# Reading an Interface: A Nanobody Against a DUF6438 Domain Protein

The target is a DUF6438 domain-containing protein from Halanaerobium saccharolyticum, possibly one domain of a longer chain. "DUF" marks a domain of unknown function. The binder is a nanobody, a single antibody domain that usually grips its target through three loops, CDR1 to CDR3. Both chains are numbered sequentially from their first residue, not by an antibody scheme.

Target sequence: MFKKISLERTACYGHCPIYKLDIFADGKVNYFGELFVRIEGFKSWQLSAESIEKLNEVIYKYDYFNIKEQMVTMMSSDSPSCITEIKMDDGRERKIKNDYGCNQWPLKLKAFENRIDKIVNSEQYVNEDE

Starting design: QVQLQESGGGLVQPGGSLRLSCAASGSTFIILSEGWYRQTPGNQRELVATILSSGRIYYADSLKGRFTISRENAENTVYLQMNSLKPEDTAIYYCKYVIEFTDTIRETYWGQGTQVTVSS

Computed backbone of the complex, before any changes:
């Protein structure tokens, strides 16, 4: 069971959304929109029990704590990063900075990161909805 | 707690220049970004310029190189140099600080607003 999930999306050369999510075991989500998001500033909401269960499922399904680095063969300074940090109730902790401008991490990590946003519906504050 | 002090606005003729400043003071904090926004009556506040802690700078496309954002880290002050001012630049200008206190708490602070009026 996770105790805390943090996800942060960083700047790129263009207009990439810059924001941070903090997700707690009780289902509280704290959002902070920094720039290039629909809603800047702080928002907080409560996840359903089903969404909390889905978050635990994807941590396991994507094997987050055992994802391994790959040999870097590409690098760009213009791309954003997604930074995840997950703390489990069993004491495991891991922090990964996934630089989208290089291939240090497998594509399943990016898929996992996108799944977190979908489960918590951060898009309600990040994306233009019309 | 953080307090912001804006200055530098006023009335100027078209083609003129103004320099806005915004100083942050208060308890120990880390500045994540500093920026300037502007707002006209009946419209949403719009981004003018932002400088991130990394030094990366963003400008609104509509400025066309007329405005320059800069900062002085020793004084926690951000500046907006506005050149070649046009009547369409008339607005209330707000500075914005994004600040991090103790590792996880982030807050946005807004200045009081500074009127800039460009008219002949």
């Amino acid at each position: 069971m996770f105790k805390k999930i943090s996800l942060e999306r960083t700047a790129c050369y263009g207009h990439c959304p810059i924001y941070k999510l903090d997700i707690f075991a009780d289902g509280k989500v704290n959002y902070f929109g920094e720039l290039f998001v629909r809603i800047e500033g702080f928002k907080s909401w409560q996840l359903s029990a089903e969404s909390i269960e889905k978050l635990n499922e994807v941590i396991y399904k994507y094997d987050y704590f055992n994802i391994k680095e790959q040999m870097v063969t590409m690098m760009s300074s213009d791309s954003p990063s997604c930074i995840t940090e997950i703390k489990m109730d069993d004491g495991r902790e891991r922090k990964i900075k996934n630089d989208y401008g290089c291939n240090q991490w497998p594509l399943k990590l990016k898929a996992f990161e996108n799944r977190i946003d979908k489960i918590v519906n951060s898009e309600q504050y990040v994306n233009e909805d019309e | 707690q953080v307090q912001l002090q804006e200055s530098g606005g006023g009335l100027v003729q078209p083609g003129g220049s103004l320099r806005l400043s915004c100083a942050a003071s208060g308890s120990t904090f880390i500045i994540l970004s500093e920026g300037w926004y502007r707002q006209t009556p009946g419209n949403q506040r719009e981004l003018v310029a932002t400088i991130l802690s990394s030094g990366r700078i963003y400008y609104a496309d509509s400025l066309k190189g007329r405005f320059t954002i800069s900062r002085e880290n020793a004084e926690n002050t951000v500046y907006l140099q506005m050149n070649s001012l046009k009547p369409e630049d008339t607005a209330i200008y707000y500075c914005k600080y994004v600040i991090e206190f103790t590792d996880t708490i982030r807050e946005t602070y807004w200045g009081q607003g500074t009127q800039v009026t460009v008219s002949s």

The structures here are computed, and so are the outcomes: no affinity has been measured in support of any binding label below.

In the starting model, the binder sits across target strands and neighbouring loops. CDR3 supplies two charged anchors: binder Lys96 pairs with target Glu40 and also hydrogen-bonds to the backbone of target Glu34, while binder Arg106 pairs with target Glu8, close to the like-charged target Lys20. Binder Val98 rests against target Phe32 and Glu34. From CDR1, Ser33 hydrogen-bonds to target Glu34. From CDR2, Thr50 and Tyr58 cover target Leu35, and Tyr58 also reaches target Phe36 and the backbone of target Cys12. Framework residues Tyr37 and Leu47 contact target Glu40 and Leu35, respectively.

Each variant below is built on the working design, the best predicted so far, and compared with it.

## Arg106→Ser

Variant Arg106→Ser on the binder: predicted affinity is greatly decreased relative to the working design, which stays unchanged. In CDR3, Arg106 pairs with target Glu8 and lies against target Phe32. The variant yields no reliable pose, so its new contacts are unknown. A likely reason is that short, neutral serine cannot replace the positive charge facing Glu8.

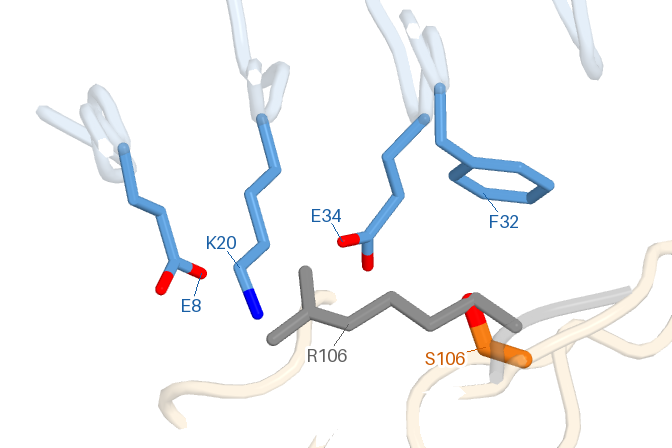
Arg106→Ser laid onto the earlier design's pose, with the old side chain gray, the new one orange, and target Glu8, Lys20, Phe32 and Glu34 blue. In every panel, a dashed line is a polar contact in that particular model; a bond that most other predictions lack is treated as absent in the text.

## Leu32→Asn + Thr104→Trp

With Leu32→Asn + Thr104→Trp, binding is predicted to deteriorate severely versus the working design, so neither mutation is kept. Leu32 in CDR1 only grazes target Glu34, and Thr104 in CDR3 makes slight contact with target Lys4 and Asp22. No dependable pose emerges. Tryptophan's bulk may be hard to fit, but the pair cannot be separated.

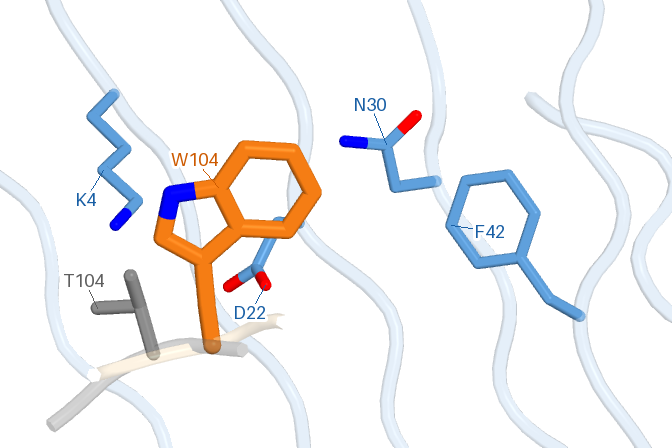
Close-up of Thr104→Trp with target Lys4, Asp22, Asn30 and Phe42.

## Asp103→Pro + Thr108→Leu

The modeled complex suggests that Asp103→Pro + Thr108→Leu greatly loosens binding to the target versus the working design, and both mutations are dropped. Both sites are in CDR3, where Asp103 lightly touches target Lys20 and Thr108 lightly touches target Phe32 and Gly41. The variant's placement is uncertain. Proline's rigidity may disturb the loop, though the test does not isolate it from the leucine.

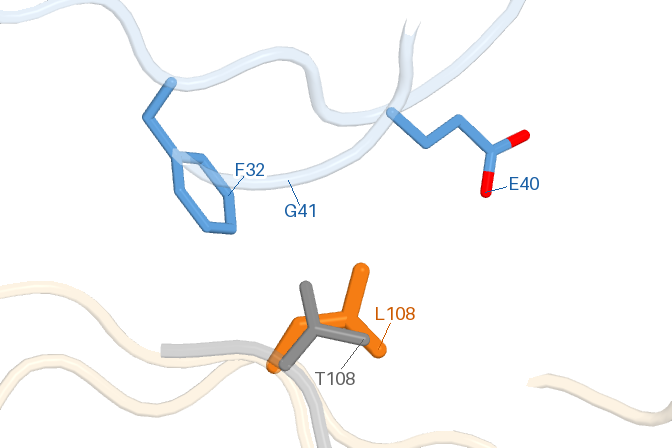
Close-up of Thr108→Leu with target Phe32, Glu40 and Gly41.

## Tyr58→His

Variant Tyr58→His on the binder: affinity is predicted to be far lower than that of the working design, which carries on as before. Tyr58, in CDR2, lies over target Leu35 and Phe36 and hydrogen-bonds to the backbone of target Cys12. The model finds no trustworthy pose for histidine. Its smaller, more polar ring is probably a poorer partner for those two hydrophobic residues.

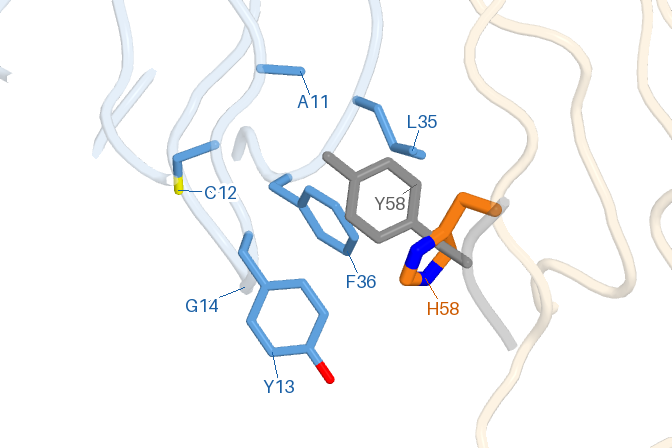
Close-up of Tyr58→His with target Ala11, Cys12, Tyr13, Gly14, Leu35 and Phe36.

## Ile105→Tyr + Thr108→Leu

With Ile105→Tyr + Thr108→Leu, binding is predicted to improve greatly over the working design, and both mutations are carried forward. In CDR3, Leu108 now lies firmly against target Phe32, Glu40 and Gly41, where threonine made only slight contact. Residue 105 shows no steady target contact before or after. Binder Arg106 gains contact with target Lys20, while binder Tyr37 loses its contact with the side of target Glu40. Leucine's larger hydrophobic surface plausibly helps, but the share owed to each mutation is unknown.

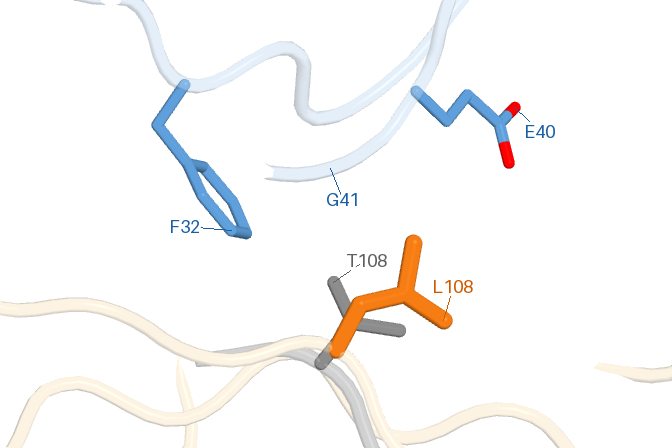
Close-up of Thr108→Leu with target Phe32, Glu40 and Gly41.

## Leu108→Met

The modeled complex suggests that Leu108→Met loosens binding to the target versus the working design, so Leu108 remains. Methionine touches the same three target residues, Phe32, Glu40 and Gly41. The listed contacts therefore do not explain the loss.

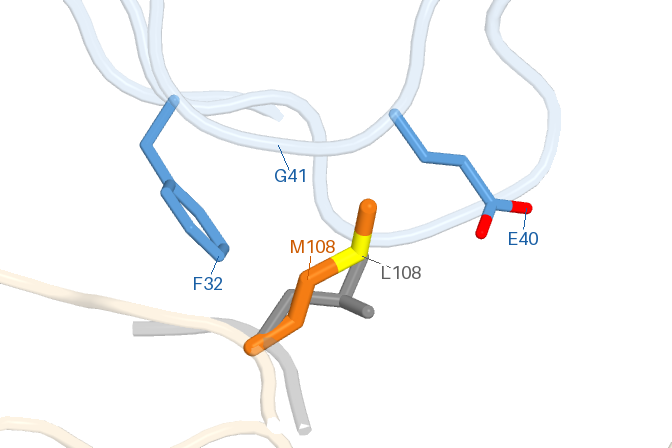
Close-up of Leu108→Met with target Phe32, Glu40 and Gly41.

## Arg106→Met

Variant Arg106→Met on the binder: predicted affinity is greatly decreased relative to the working design, and Arg106 stays. Methionine keeps the contacts with target Lys20 and Phe32 but loses the salt bridge with target Glu8. Since the hydrophobic contact survives, the missing charge is the likeliest culprit.

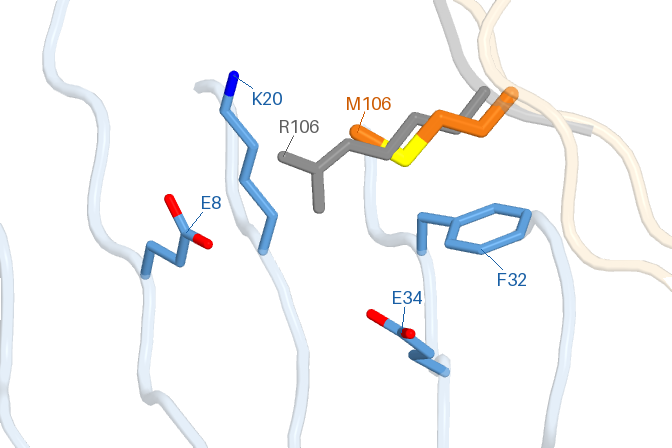
Close-up of Arg106→Met with target Glu8, Lys20, Phe32 and Glu34.

## Ile99→Tyr + Leu108→Ser

With Ile99→Tyr + Leu108→Ser, binding is predicted to hold about steady versus the working design, which is left as it was. CDR3 residue 99 has no steady target contact in either form. Ser108 keeps only a light touch on target Phe32 and Gly41, and binder Val98 leaves target Glu34. Against that, binder Tyr37 and Leu47 gain contact with target Glu40 and Leu35, and the backbone of binder Thr104 hydrogen-bonds to target Asn30. These gains may offset the losses.

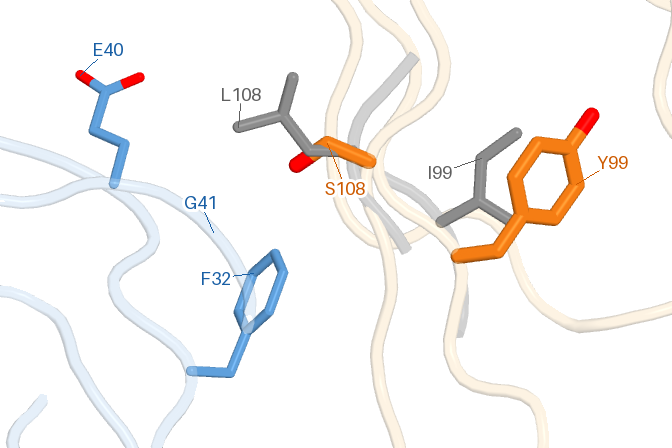
Close-up of Leu108→Ser and Ile99→Tyr with target Phe32, Glu40 and Gly41.

## Ser53→Lys + Ser54→Asp + Ile57→Met + Ile99→Phe

The modeled complex suggests that Ser53→Lys + Ser54→Asp + Ile57→Met + Ile99→Phe tightens binding to the target versus the working design, and all four mutations are adopted. The first three sit in CDR2 and the fourth in CDR3, yet none has a steady target contact before or after. Nearby, binder Arg56 exchanges a salt bridge with target Asp78 for contact with target Ala11. The contacts do not clearly explain the gain, and no single mutation can claim it.

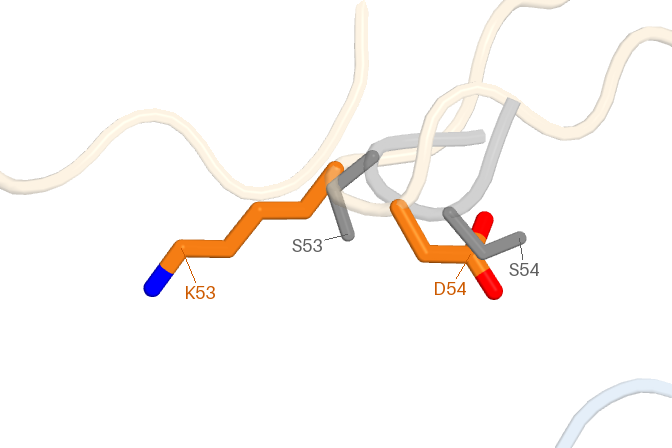
Close-up of Ser53→Lys and Ser54→Asp, with no target residue near enough to be drawn.

## Ser33→Thr + Thr104→Gly + Arg106→Tyr + Leu108→Val

Variant Ser33→Thr + Thr104→Gly + Arg106→Tyr + Leu108→Val on the binder: affinity is predicted to fall far below that of the working design, and none of the four is kept. They disturb the Ser33 hydrogen bond to target Glu34, the contacts of Thr104 with target Lys4, Asp22 and Phe24, the Arg106 pairing with target Glu8, and the Leu108 surface. No reliable pose results. Losing arginine's charge probably contributes, but the others may too.

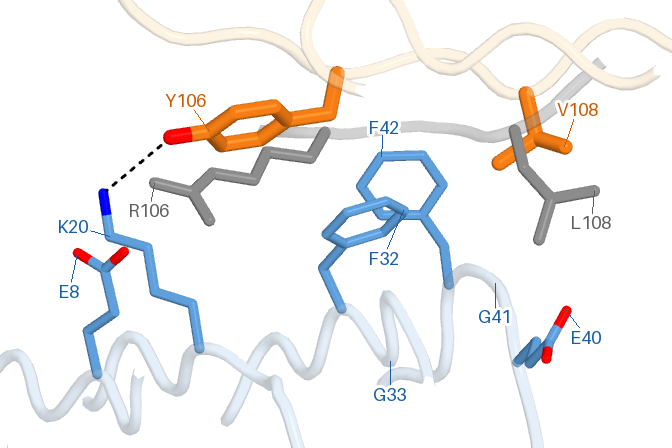
Close-up of Arg106→Tyr and Leu108→Val with target Glu8, Lys20, Phe32, Gly33, Glu40, Gly41 and Phe42.

## Ser33→Asn + Asp103→Lys + Thr104→Val + Tyr105→Met

With Ser33→Asn + Asp103→Lys + Thr104→Val + Tyr105→Met, binding is predicted to deteriorate sharply versus the working design, which stands. Asn33 keeps the hydrogen bond to target Glu34 and touches it more fully. In CDR3, however, Asp103 loses its salt bridge with target Lys4 and its backbone hydrogen bond to target Lys20, and positions 104 and 105 lose their steady contacts, including Tyr105 against target Phe42. Placing a lysine near two target lysines is plausibly unfavorable, though its share is not isolated.

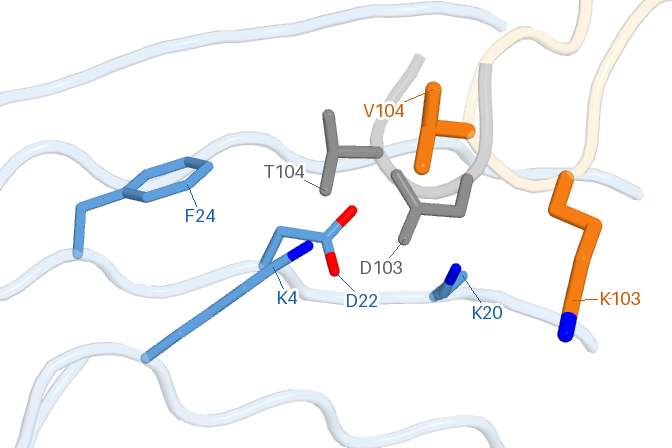
Close-up of Thr104→Val and Asp103→Lys with target Lys4, Lys20, Asp22 and Phe24.

## Lys53→Ser + Met57→Ile + Tyr105→Ile + Leu108→Thr

The modeled complex suggests that Lys53→Ser + Met57→Ile + Tyr105→Ile + Leu108→Thr greatly loosens binding to the target versus the working design, so all four are rejected. The CDR2 sites, 53 and 57, lack steady target contacts throughout. In CDR3, Ile105 loses target Phe42, and Thr108 retains only a faint touch on target Phe32. Reduced hydrophobic contact is a reasonable inference, without assigning blame to one mutation.

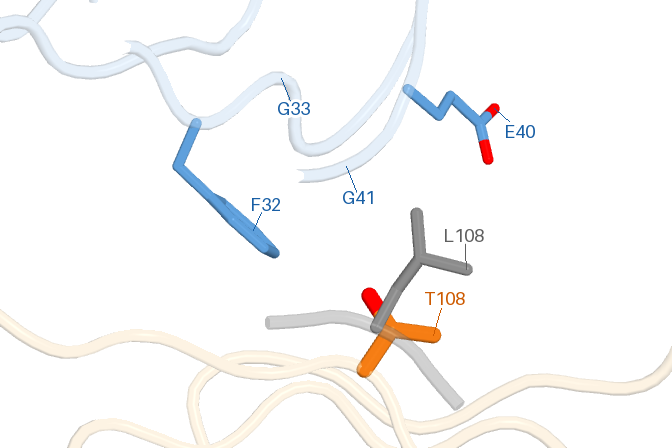
Close-up of Leu108→Thr with target Phe32, Gly33, Glu40 and Gly41.

## Tyr58→Phe

Variant Tyr58→Phe on the binder: predicted affinity is about matched to that of the working design, which retains tyrosine. Phenylalanine still covers target Leu35 and Phe36 but gives up the hydrogen bond to the backbone of target Cys12. The aromatic surface thus seems to matter more here than the hydroxyl.

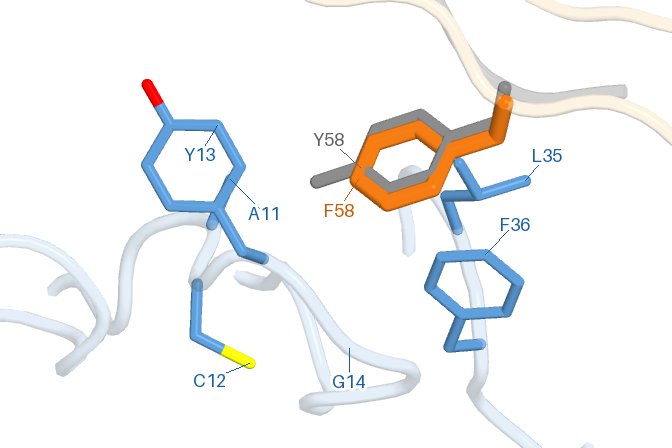
Close-up of Tyr58→Phe with target Ala11, Cys12, Tyr13, Gly14, Leu35 and Phe36.

## Tyr58→Lys + Lys96→Phe + Arg106→Tyr + Leu108→Ile

With Tyr58→Lys + Lys96→Phe + Arg106→Tyr + Leu108→Ile, binding is predicted to deteriorate drastically versus the working design, and nothing is carried over. The variant removes the aromatic ring near target Leu35 and Phe36 and both positive charges that pair with target Glu40 and Glu8. Its pose is unreliable. Lost charge pairing is a likely factor, but the four effects remain entangled.

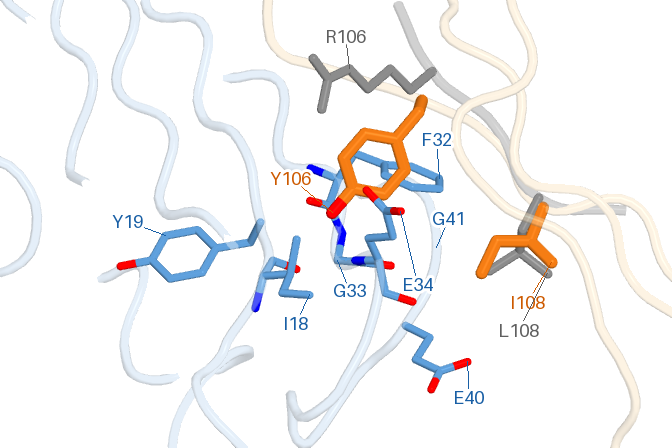
Arg106→Tyr and Leu108→Ile laid onto the earlier design's pose, with target Ile18, Tyr19, Phe32, Gly33, Glu34, Glu40 and Gly41.

## Tyr105→Ile

The modeled complex suggests that Tyr105→Ile loosens binding to the target versus the working design, so Tyr105 stays. Isoleucine loses the contact with target Phe42. Nearby, binder Asp103 loses its salt bridge with target Lys4, and binder Thr104 leaves target Asp22 and Phe24. Tyrosine's larger aromatic side chain probably suits Phe42 better.

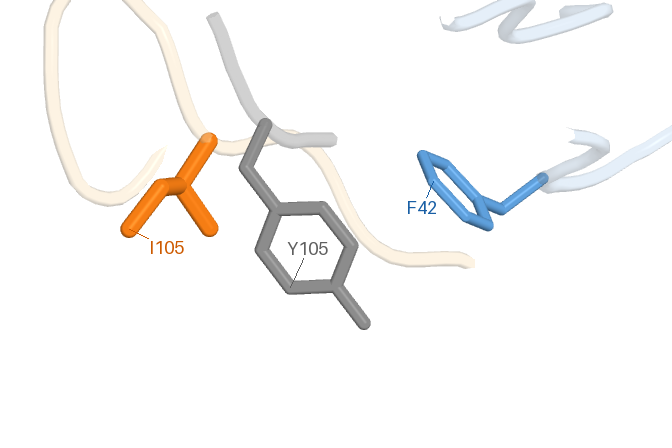
Close-up of Tyr105→Ile with target Phe42.

## Thr104→Arg + Leu108→Ile

Variant Thr104→Arg + Leu108→Ile on the binder: affinity is predicted to be much lower than that of the working design, which is retained. Thr104 touches target Lys4, Asp22 and Phe24, and its backbone hydrogen-bonds to target Asn30. The variant has no dependable pose. Arginine's size and its charge near Lys4 may both hurt, but Leu108→Ile changes at the same time.

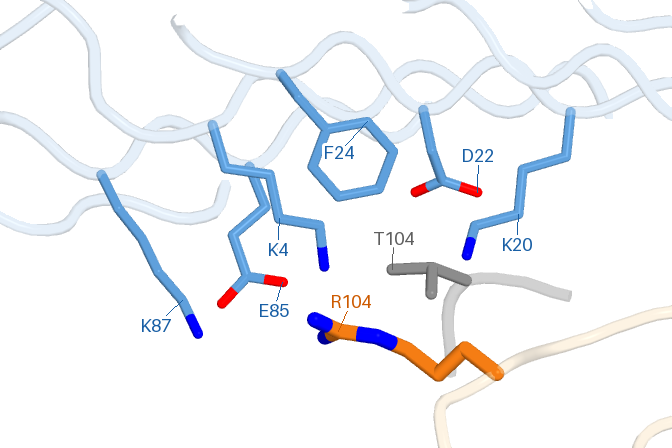
Thr104→Arg laid onto the earlier design's pose, with target Lys4, Lys20, Asp22, Phe24, Glu85 and Lys87.

## Ser33→Ala + Tyr105→Ser

With Ser33→Ala + Tyr105→Ser, binding is predicted to deteriorate versus the working design, and both original residues remain. Ala33 loses the hydrogen bond to target Glu34, leaving a slight touch, while Ser105 no longer reaches target Phe42. Binder Thr104 also leaves target Asp22 and Phe24. Both lost side-chain interactions may matter; the variant cannot rank them.

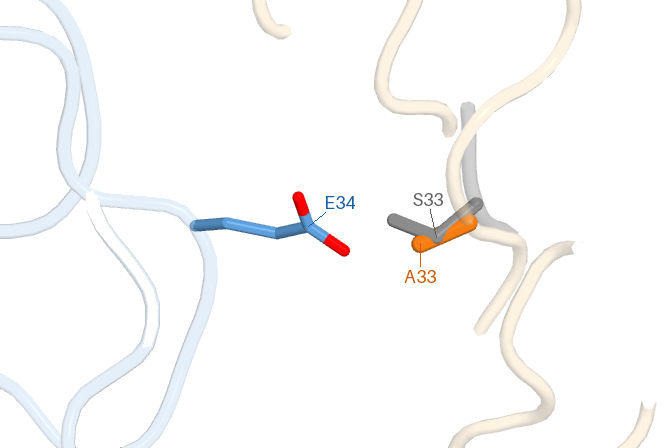
Close-up of Ser33→Ala with target Glu34.

## Val98→Asn

The modeled complex suggests that Val98→Asn tightens binding to the target versus the working design, and Asn98 is carried forward. This CDR3 residue touches target Phe32 and Glu34 both before and after, while binder Asp103 loses its salt bridge with target Lys4. Asparagine's polarity may suit Glu34, but the contacts themselves do not account for the gain.

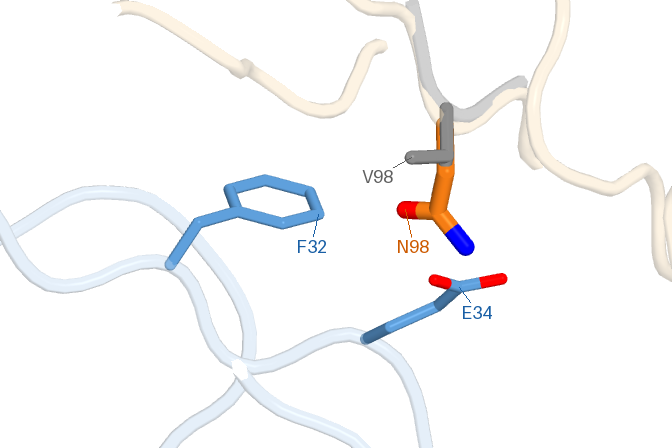
Close-up of Val98→Asn with target Phe32 and Glu34.

## The Resulting Design

The Val98→Asn variant is the overall best, with predicted binding far stronger than the start. It combines Ser53→Lys, Ser54→Asp, Ile57→Met, Val98→Asn, Ile99→Phe, Ile105→Tyr and Thr108→Leu.

Final design: QVQLQESGGGLVQPGGSLRLSCAASGSTFIILSEGWYRQTPGNQRELVATILKDGRMYYADSLKGRFTISRENAENTVYLQMNSLKPEDTAIYYCKYNFEFTDTYRELYWGQGTQVTVSS

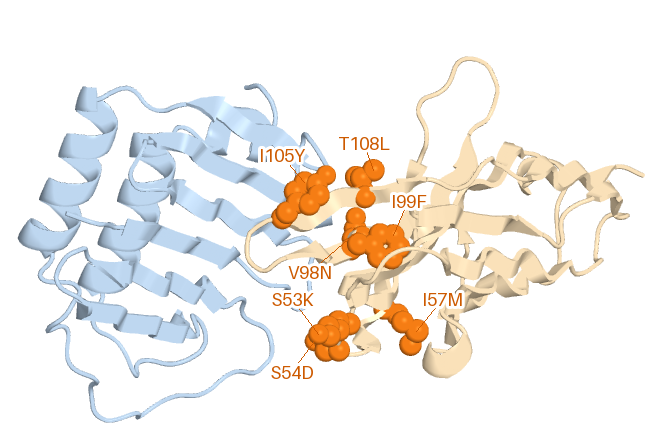
The whole final complex, with the target pale blue, the binder pale orange, and side chains that differ from the start shown as orange spheres.

## What This Target Wants from a Binder

The predictions most clearly favor a positive charge at binder position 106, facing target Glu8. Serine and methionine each fail there alone, and tyrosine appears only in failing combinations. Lys96 looks like a second charged anchor, at target Glu40, but its replacement is tested only alongside others.

Position 58 favors an aromatic, largely hydrophobic side chain over target Leu35 and Phe36: phenylalanine holds steady, histidine does not. Position 105 favors tyrosine beside target Phe42, with isoleucine weaker on its own. At 108, leucine is preferred to methionine, yet serine is tolerated alongside Ile99→Tyr, so this preference is not absolute. At 98, asparagine is favored over valine for reasons the contacts leave open.

Ser33, Asp103 and Thr104 also contribute contacts, and keeping them is the cautious choice, although their replacements are never tested alone. The Asp103 salt bridge with target Lys4 appears dispensable, since the final design lacks it. The gain from changing 53, 54, 57 and 99 belongs to the group.

The predictions advise against removing the charge at 106 or the aromatic ring at 58. They also give reason for caution about proline or lysine at 103, and about tryptophan, glycine, valine or arginine at 104, though each of these comes with other changes.